The target is an FCP1 homology domain-containing protein from Cytophagales.

Target sequence: MTKTLLILDLDETLIHASEEPIPELTPDFVLWKHYHVYKRPFLEEFIQICQQYFELAIWSSATSDYVNKIVKEILPKDIELSFVWSRKKCTYATYPINYLESSGLAYDHYSLPRVWFKKLYKVKKRGYSLDKVLIVDNSPEKLFYNYGNAIYVEDFTGDTNDQELMFLSKYLPTLHAVENVRVLEKRGWKTTVNK

Starting nanobody, numbered sequentially along the chain like the target: EVQLVESGGGLVQPGGSLRLSCAASGGTPNIIFMGWFRQAPGKEREFVAAISLSGRSTAYADSVKGRFTISADNSKNTAYLQMNSLKPEDTAVYYCAKHAIYKAADWGQGTLVTVSS

A model of the two together, with the target as the first chain:
């Protein structure tokens, strides 16, 4: 039986990194004497639960040096990750123009907005069936091409009472045995875990 | 098969206190975090508080923050909810949950808390 692949974002999803310390908070660690990093509440528990059900991978739009250092600090030393991807695997491009015209998004025709897209065809090329791939991110724009596989989370910016990973830990296991995750409605997932 | 049993509910006057307990029993418990939820008549079940059994993380609903305190005794696989400064709005059936509750059938019977003058 092939395990479902769960791809996790880092910034504003599992951690928050800021150049200025958040008042009255102690960072969990500091990178390069510059980035003050705060772990999202329940991070360790979330990872422990996800390891029981999924193959895990990391995909961030940040640089590879940053991604590798964050992973080393926040994940168990012996964790098995299918891959750790950074900006180099993203596609830096504009939205299709016909989408911009119909969407109501504000744009300048001479300076179209650009996004670091996470295109799942690159995961498919590694041999994964997209029917059994989930991708978690706080930035819906980065997952524009991945609607059927995406799970969106609220931004984490340092709230020590944040509950997102606790609720996600209850939700994700319900998906581990689903043969095709792309046919499931996953919007509104947080309200369904209490019922 | 791990079962969660809620206890400690009762009738209390406004401003009073109660301490709820959630004990895990059966099999080999593999509980990573535990939480409390509540449901008042005619309302949806709502989150109250959660704690990792390591004690590393806690979270509280805004309506109870500052008044309720969740704690855990990992050696007993037990979580506690100390409820102080109780209000009539806290009247509900209180349910304990572990991290892997996926189905409505996984909820226990709960323990009733009534705050009434």
């Amino acid at each position: 039986m092939t395990k479902t692949l769960l791809i996790l974002d880092l910034d504003e999803t599992l951690i928050h990194a800021s150049e200025e310390p958040i008042p009255e908070l102690t960072p969990d660690f500091v990178l390069w004497k510059h980035y003050h990093v705060y772990k999202r509440p329940f991070l360790e528990e979330f990872i422990q639960i996800c390891q029981q059900y999924f193959e895990l991978a990391i995909w961030s739009s940040a640089t590879s040096d940053y991604v590798n250092k964050i992973v080393k600090e926040i994940l168990p030393k012996d964790i098995e990750l299918s891959f750790v991807w950074s900006r180099k695997k993203c596609t830096y491009a504009t939205y299709p123009i016909n989408y911009l015209e119909s969407s109501g998004l504000a744009y300048d025709h001479y300076s179209l907005p650009r996004v670091w897209f996470k295109k799942l065809y690159k995961v498919k090329k590694r041999g994964y069936s997209l029917d059994k791939v989930l991708i978690v991110d706080n930035s819906p724009e980065k997952l524009f091409y991945n609607y059927g596989n995406a799970i969106y989370v609220e931004d984490f910016t340092g709230d020590t009472n944040d509950q997102e990973l606790m609720f996600l830990s209850k939700y994700l296991p319900t998906l581990h045995a689903v043969e095709n995750v792309r046919v499931l409605e996953k919007r509104g997932w947080k309200t369904t875990v209490n019922k | 098969e791990v079962q969660l049993v809620e206890s400690g509910g009762g009738l209390v006057q406004p401003g009073g206190s109660l301490r709820l307990s959630c004990a895990a029993s059966g099999g080999t418990p593999n509980i990573i975090f535990m939480g409390w939820f509540r449901q008042a008549p005619g309302k949806e079940r709502e989150f109250v508080a959660a704690i990792s059994l390591s004690g590393r993380s806690t979270a509280y609903a805004d309506s109870v923050k500052g008044r309720f305190t969740i704690s855990a005794d990992n050696s007993k696989n037990t979580a506690y909810l100390q409820m102080n400064s109780l209000k009539p709005e806290d009247t509900a059936v209180y349910y304990c949950a572990k991290h892997a509750i996926y189905k409505a059938a996984d909820w226990g019977q709960g323990t009733l808390v009534t705050v009434s003058s």

All structures here, and every gain, loss or tie reported, are computational estimates rather than measurements.

## Variant 1: Positions 57 and 101

The double substitution S57N+I101T is inferior by the score to the starting design. The binder's Ser57, in CDR2, lies against target Phe42 and hydrogen-bonds to its backbone, while Ile101, in CDR3, only grazes target Lys170. The variant has no reliably predicted binding pose, so its contacts are unknown. The longer asparagine may be unable to reproduce serine's close approach, but the effects of the two substitutions cannot be separated.

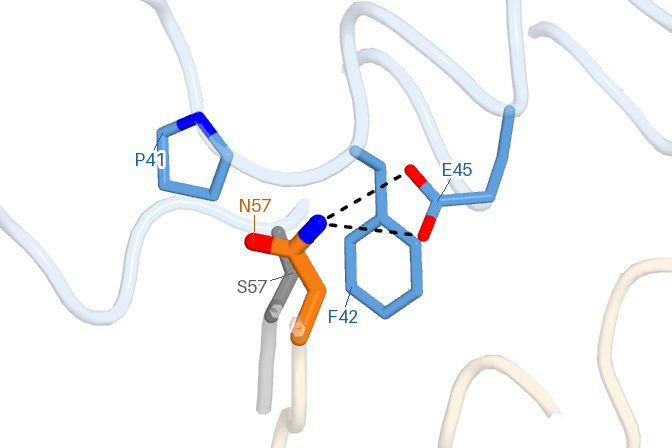
S57N beside target Pro41, Phe42 and Glu45, with the old side chain in gray, the new one in orange and target residues in blue. Each close-up shows one of several predicted models, with close polar atoms joined by dashes; the text goes by what most predictions agree on, which may be fewer bonds.

## Variant 2: Position 52

With S52D, the design is far inferior by the score. The binder's Ser52, in CDR2, rests against target Phe42 and Glu45 and hydrogen-bonds to the glutamate. No dependable pose emerges with aspartate. The site probably needs a small hydroxyl side chain, and aspartate is both larger and of the same charge as Glu45.

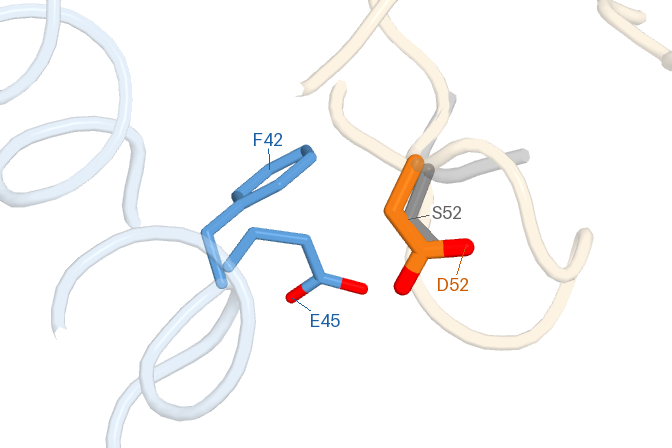
S52D laid onto the earlier design's pose, with target Phe42 and Glu45.

## Variant 3: Position 98

K98V is also far inferior by the score. The binder's Lys98, at the base of CDR3, makes only glancing contact with target Lys170, yet the valine variant cannot be placed with confidence. So little contact does not explain the loss, although an effect on the shape of the loop is possible.

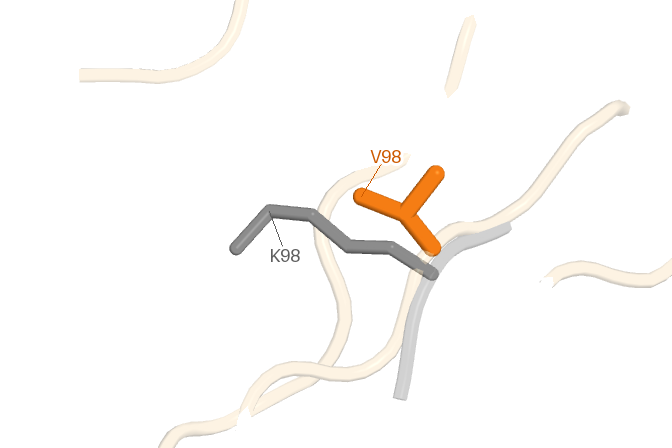
K98V laid onto the earlier design's pose, with no target residue near enough to be drawn.

## Variant 4: Position 32

By the score, I32W is greatly inferior to the starting design. The binder's Ile32, in CDR1, sits against Glu45, Gln48 and Ile49 along one face of a target helix. With tryptophan, the predicted arrangement becomes uncertain. A compact aliphatic side chain seems to fit this face, where a broad, rigid ring may not have room.

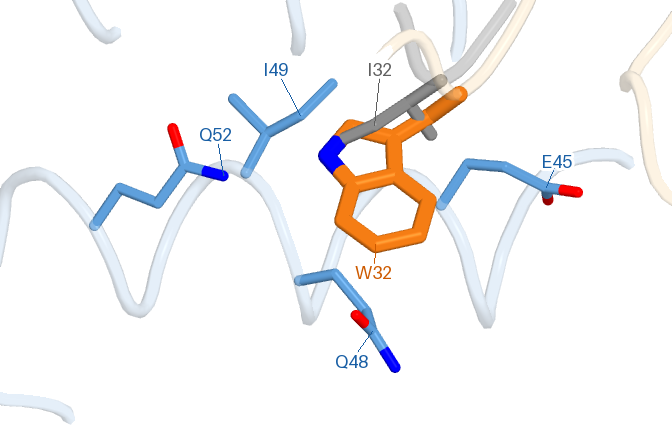
I32W beside target Glu45, Gln48, Ile49 and Gln52.

## Variant 5: Positions 52 and 99

Combining S52R+H99T gives a design far inferior by the score. It replaces both the binder serine that bonds to target Glu45 and the CDR3 histidine that touches target Ile49, and no trustworthy pose results. Arginine complements glutamate in charge, but it may be much too long for the space that serine occupies. Threonine at position 99 could also contribute by shortening the reach toward Ile49.

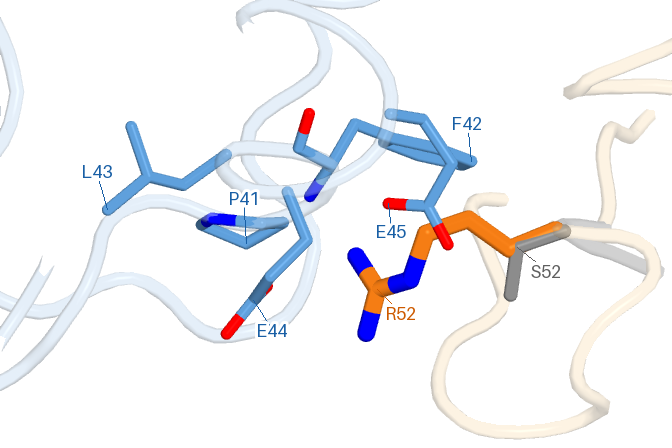
S52R laid onto the earlier design's pose, with target residues Pro41 through Glu45.

## Variant 6: Positions 57 and 102

The pair S57Y+Y102R proves far inferior by the score. In the starting design, binder Ser57 bonds to the backbone of target Phe42. Binder Tyr102, in CDR3, hydrogen-bonds to target Tyr53 and lies against Tyr53, Pro173 and Thr174. The variant's position on the target is unresolved. Either crowding at position 57 or the exchange of an aromatic ring for a flexible, charged chain at position 102 could be responsible.

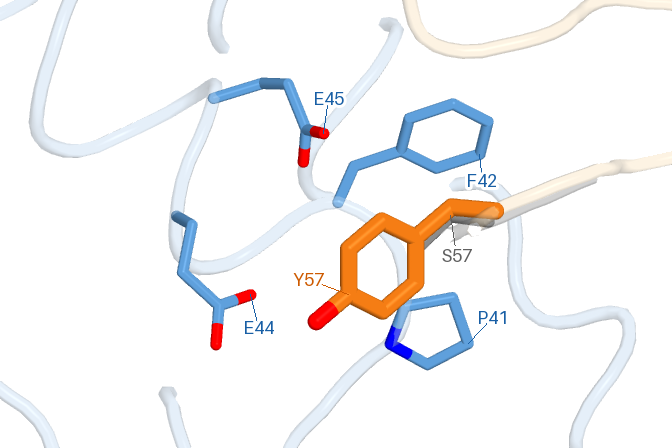
S57Y laid onto the earlier design's pose, with target Pro41, Phe42, Glu44 and Glu45.

## Variant 7: Positions 32 and 59

I32F+A59N is, by the score, much inferior to the starting design. The binder's Ile32 lies on the target helix bearing Ile49, and Ala59, in CDR2, fits against target Phe42 and Gln163. Both substitutions add bulk, and the model no longer settles on a pose. The result agrees with I32W in suggesting that aromatic rings fit poorly at position 32, though Asn59 may share the blame.

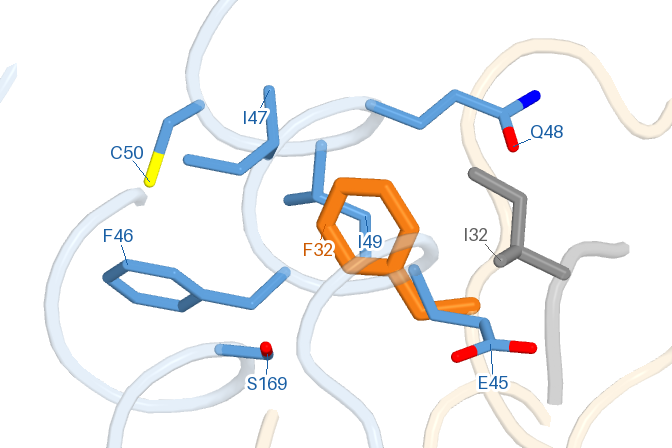
I32F laid onto the earlier design's pose, with target residues Glu45 through Cys50 and Ser169.

## Variant 8: Position 56

The substitution R56Y leaves the design far inferior by the score. The binder's Arg56, in CDR2, only brushes target Glu44 and Glu45, and the tyrosine variant has no credible pose. These slight contacts do not account for the outcome. One possibility is that a bulky ring disturbs the neighboring serines of the loop.

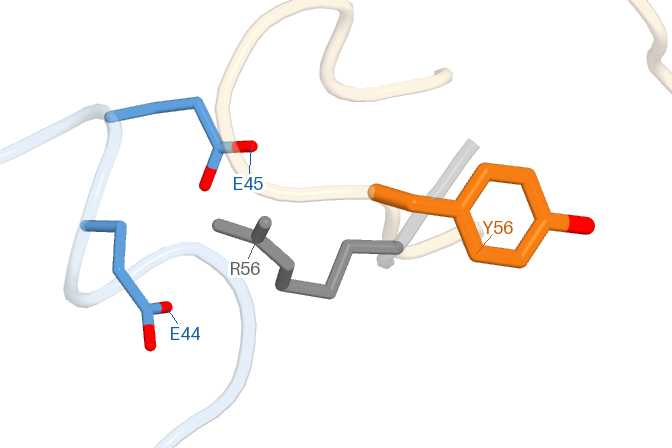
R56Y laid onto the earlier design's pose, with target Glu44 and Glu45.

## Variant 9: Position 54

S54D yields a variant far inferior by the score. The binder's Ser54, another CDR2 residue, hydrogen-bonds to target Glu45, and with aspartate the complex cannot be modelled confidently. A serine hydroxyl can donate a hydrogen bond to a carboxylate, whereas a second carboxylate would be expected to repel it. At this stage the starting design is still the best design so far.

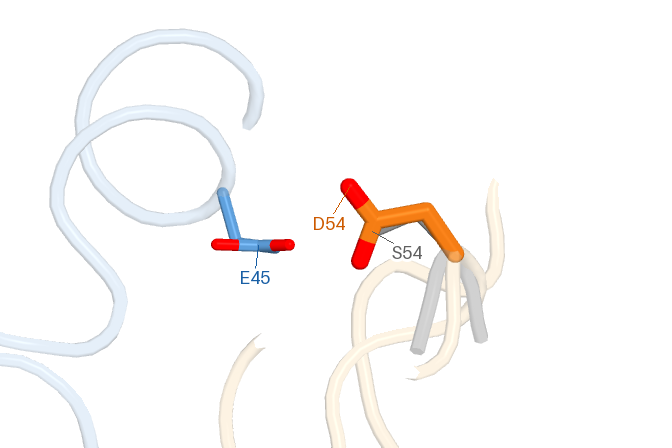
S54D laid onto the earlier design's pose, with target Glu45.

## Variant 10: Position 33

F33I is superior by the score to the starting design. The binder's Phe33, in CDR1, touches target Phe42, Ile49, Met166 and Ser169. Isoleucine keeps the three hydrophobic partners, gives up Ser169 and adds contact with Glu45. The smaller, branched side chain probably fits more comfortably between the two target helices while remaining nonpolar. This variant becomes the best design so far, and Ile33 is carried forward.

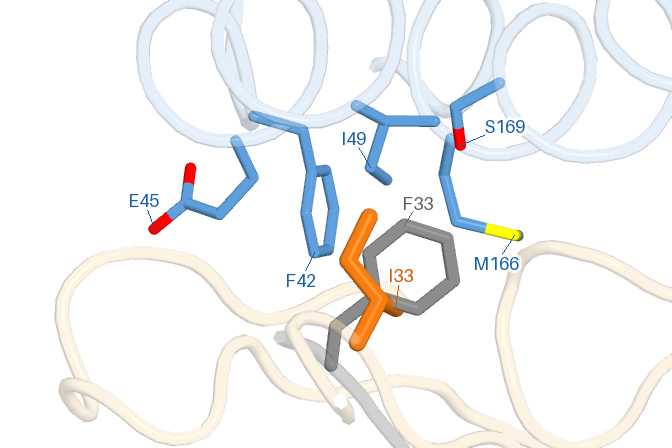
F33I among target Phe42, Glu45, Ile49, Met166 and Ser169.

## Variant 11: Position 33

Compared with the best design so far, I33S is far inferior by the score. The binder's Ile33 contacts target Phe42, Glu45, Ile49 and Met166, whereas serine leaves the pose in doubt. Smaller is therefore not always better here. The position appears to need enough hydrocarbon to cover a mostly nonpolar patch, which a short polar side chain cannot supply.

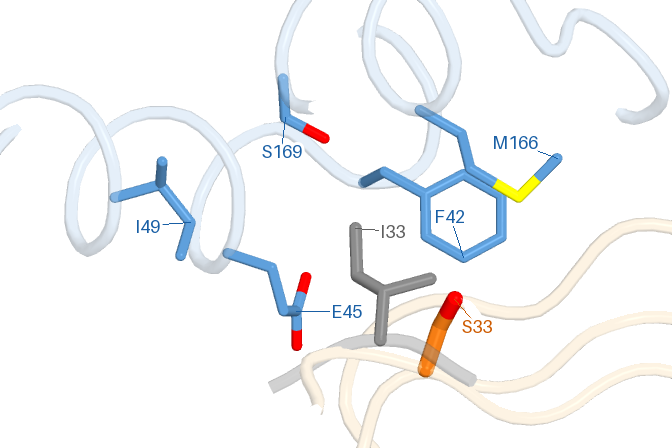
I33S among target Phe42, Glu45, Ile49, Met166 and Ser169.

## Variant 12: Position 52

Introducing S52H into the Ile33 design makes it greatly inferior by the score. The binder's Ser52 still touches target Phe42 and bonds to Glu45, but the histidine variant gives no reliable complex. Histidine can donate a hydrogen bond too, so the likelier difficulty is fitting its ring into serine's place.

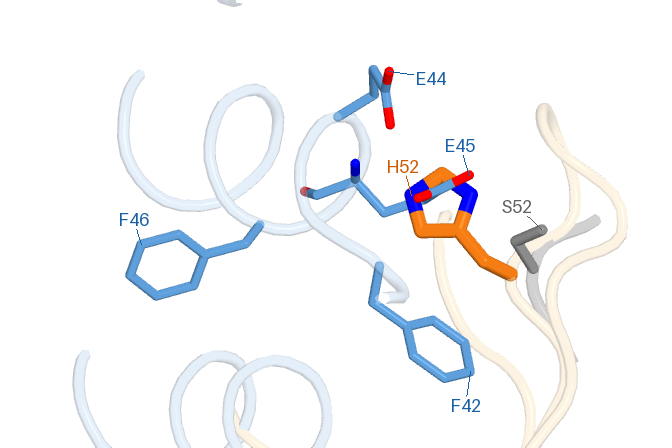
S52H laid onto the earlier design's pose, with target Phe42, Glu44, Glu45 and Phe46.

## Variant 13: Position 52

By the score, S52T is far inferior to the best design so far. Threonine retains the hydroxyl that binder Ser52 offers to target Glu45 and adds only a methyl group, yet the pose again becomes uncertain. Taken with the aspartate, arginine and histidine variants, this suggests that the space beside target Phe42 and Glu45 is tight, or that the loop depends on serine's particular geometry.

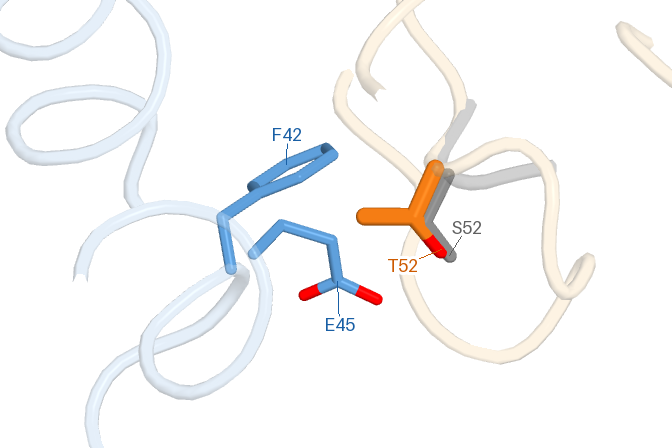
S52T laid onto the earlier design's pose, with target Phe42 and Glu45.

## Variant 14: Positions 58 and 99

Together, T58Y+H99W are superior by the score to the Ile33 design. At binder position 58, in CDR2, tyrosine skims target Phe42, Thr160 and Asn161 just as threonine does. At position 99, histidine touches only target Ile49, whereas tryptophan also reaches Met166, Ser169 and Lys170 and hydrogen-bonds to the backbone of Met166. Its large ring can span the two helices while the ring NH serves as a donor.

The surrounding contacts shift as well. Binder Arg45 gains a backbone hydrogen bond to target Asn194, binder Ser57 bonds to target Glu45, and binder Ile101 meets target Gln52. Meanwhile, binder Ile33 loses target Ile49 and Met166, and binder Phe37 loses target Lys170. The contacts point toward Trp99, but this variant alone cannot divide the credit. Both substitutions are carried forward in the new best design so far.

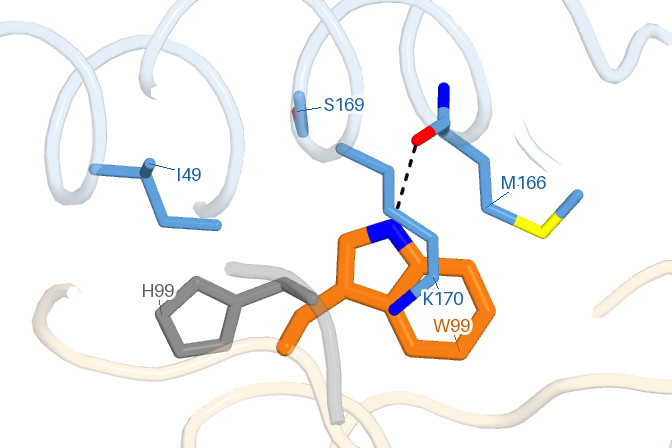
H99W with target Ile49, Met166, Ser169 and Lys170.

## Variant 15: Position 99

W99N is inferior by the score to the best design so far. Asparagine at this binder position keeps only the contact with target Ile49, losing Met166, Ser169, Lys170 and the backbone hydrogen bond. The binder's Arg45 and Ile101 also lose their new contacts, and the salt bridge from binder Asp106 to target Lys170 disappears.

Binder Ile33, Phe37 and Tyr102 pick up target Met166, Lys170 and Thr174 respectively, but evidently not enough to compensate. Because Tyr58 is present in both designs, the comparison shows that tryptophan is favored over asparagine, probably because it fills more of the site. Trp99 is retained.

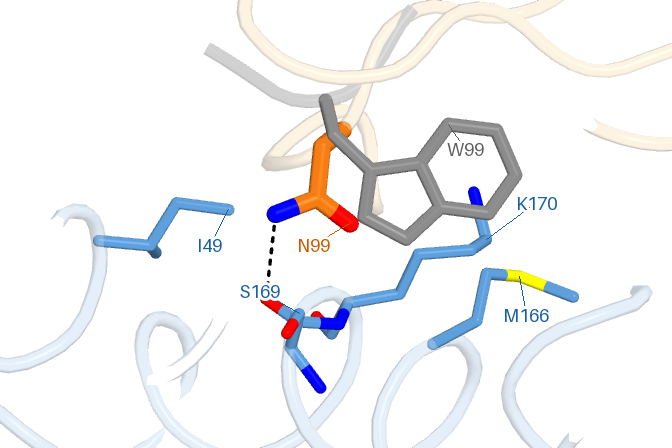
W99N with target Ile49, Met166, Ser169 and Lys170.

## Variant 16: Position 56

R56K is about level by the score with the best design so far. In that design, binder Arg56 lies against target Glu44 and forms a salt bridge with Glu45. Lysine keeps the positive charge but loses the bridge and only just reaches Glu44. The bridge thus seems to add little, as is common for ion pairs exposed to water. Arg56 stays.

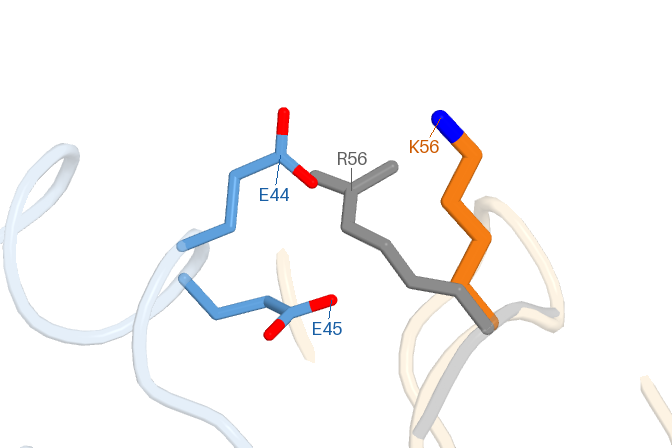
R56K beside target Glu44 and Glu45.

## Variant 17: Position 56

With R56A, the score is again essentially unchanged. Alanine removes the binder's charge at this position along with the salt bridge, leaving only faint contact with target Glu45. Neither length nor charge appears necessary, so the earlier loss with tyrosine more plausibly reflects its ring, although that substitution was made in the starting design. Alanine is not carried forward.

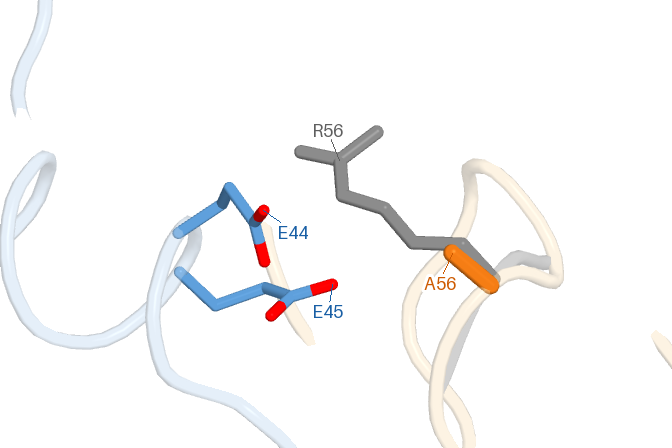
R56A beside target Glu44 and Glu45.

## The final design

The best design overall is variant 14, which carries F33I+T58Y+H99W. It is far superior by the score to the starting design, and its interface is predicted with confidence.

Final sequence: EVQLVESGGGLVQPGGSLRLSCAASGGTPNIIIMGWFRQAPGKEREFVAAISLSGRSYAYADSVKGRFTISADNSKNTAYLQMNSLKPEDTAVYYCAKWAIYKAADWGQGTLVTVSS

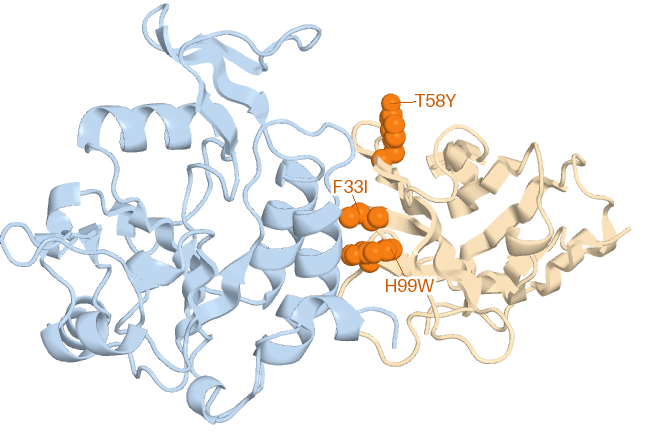
The final complex, with the target in pale blue, the binder in pale orange and the side chains that differ from the start as orange spheres.

## What the target wants from a binder

The predictions favor a binder that covers the nonpolar surface formed by target Phe42, Ile49, Met166 and Phe167. Tryptophan is the preferred residue among those tried at binder position 99, where it spans Ile49 and Met166 and adds a backbone hydrogen bond. Binder positions 32 and 33 suit medium-sized aliphatic side chains such as isoleucine. Framework Phe37 and Phe47 and the small Ala50 complete the cover, although they were never varied.

Around target Glu45 and the Phe42 backbone, the predictions favor small hydrogen-bond donors. The evidence is strongest for serine at binder position 52, with support for serine at 54 and, less directly, at 57. Position 56 accepts arginine, lysine or alanine, and the value of Tyr58 remains unresolved. Lys98 is worth keeping, and in the final model its backbone bonds to target Lys170, which also pairs with binder Asp106.

The changes to avoid, on these predictions, are acidic side chains next to target Glu45, anything larger than serine at binder position 52, aromatic rings at 32 or 56, and small polar residues at 33 or 99.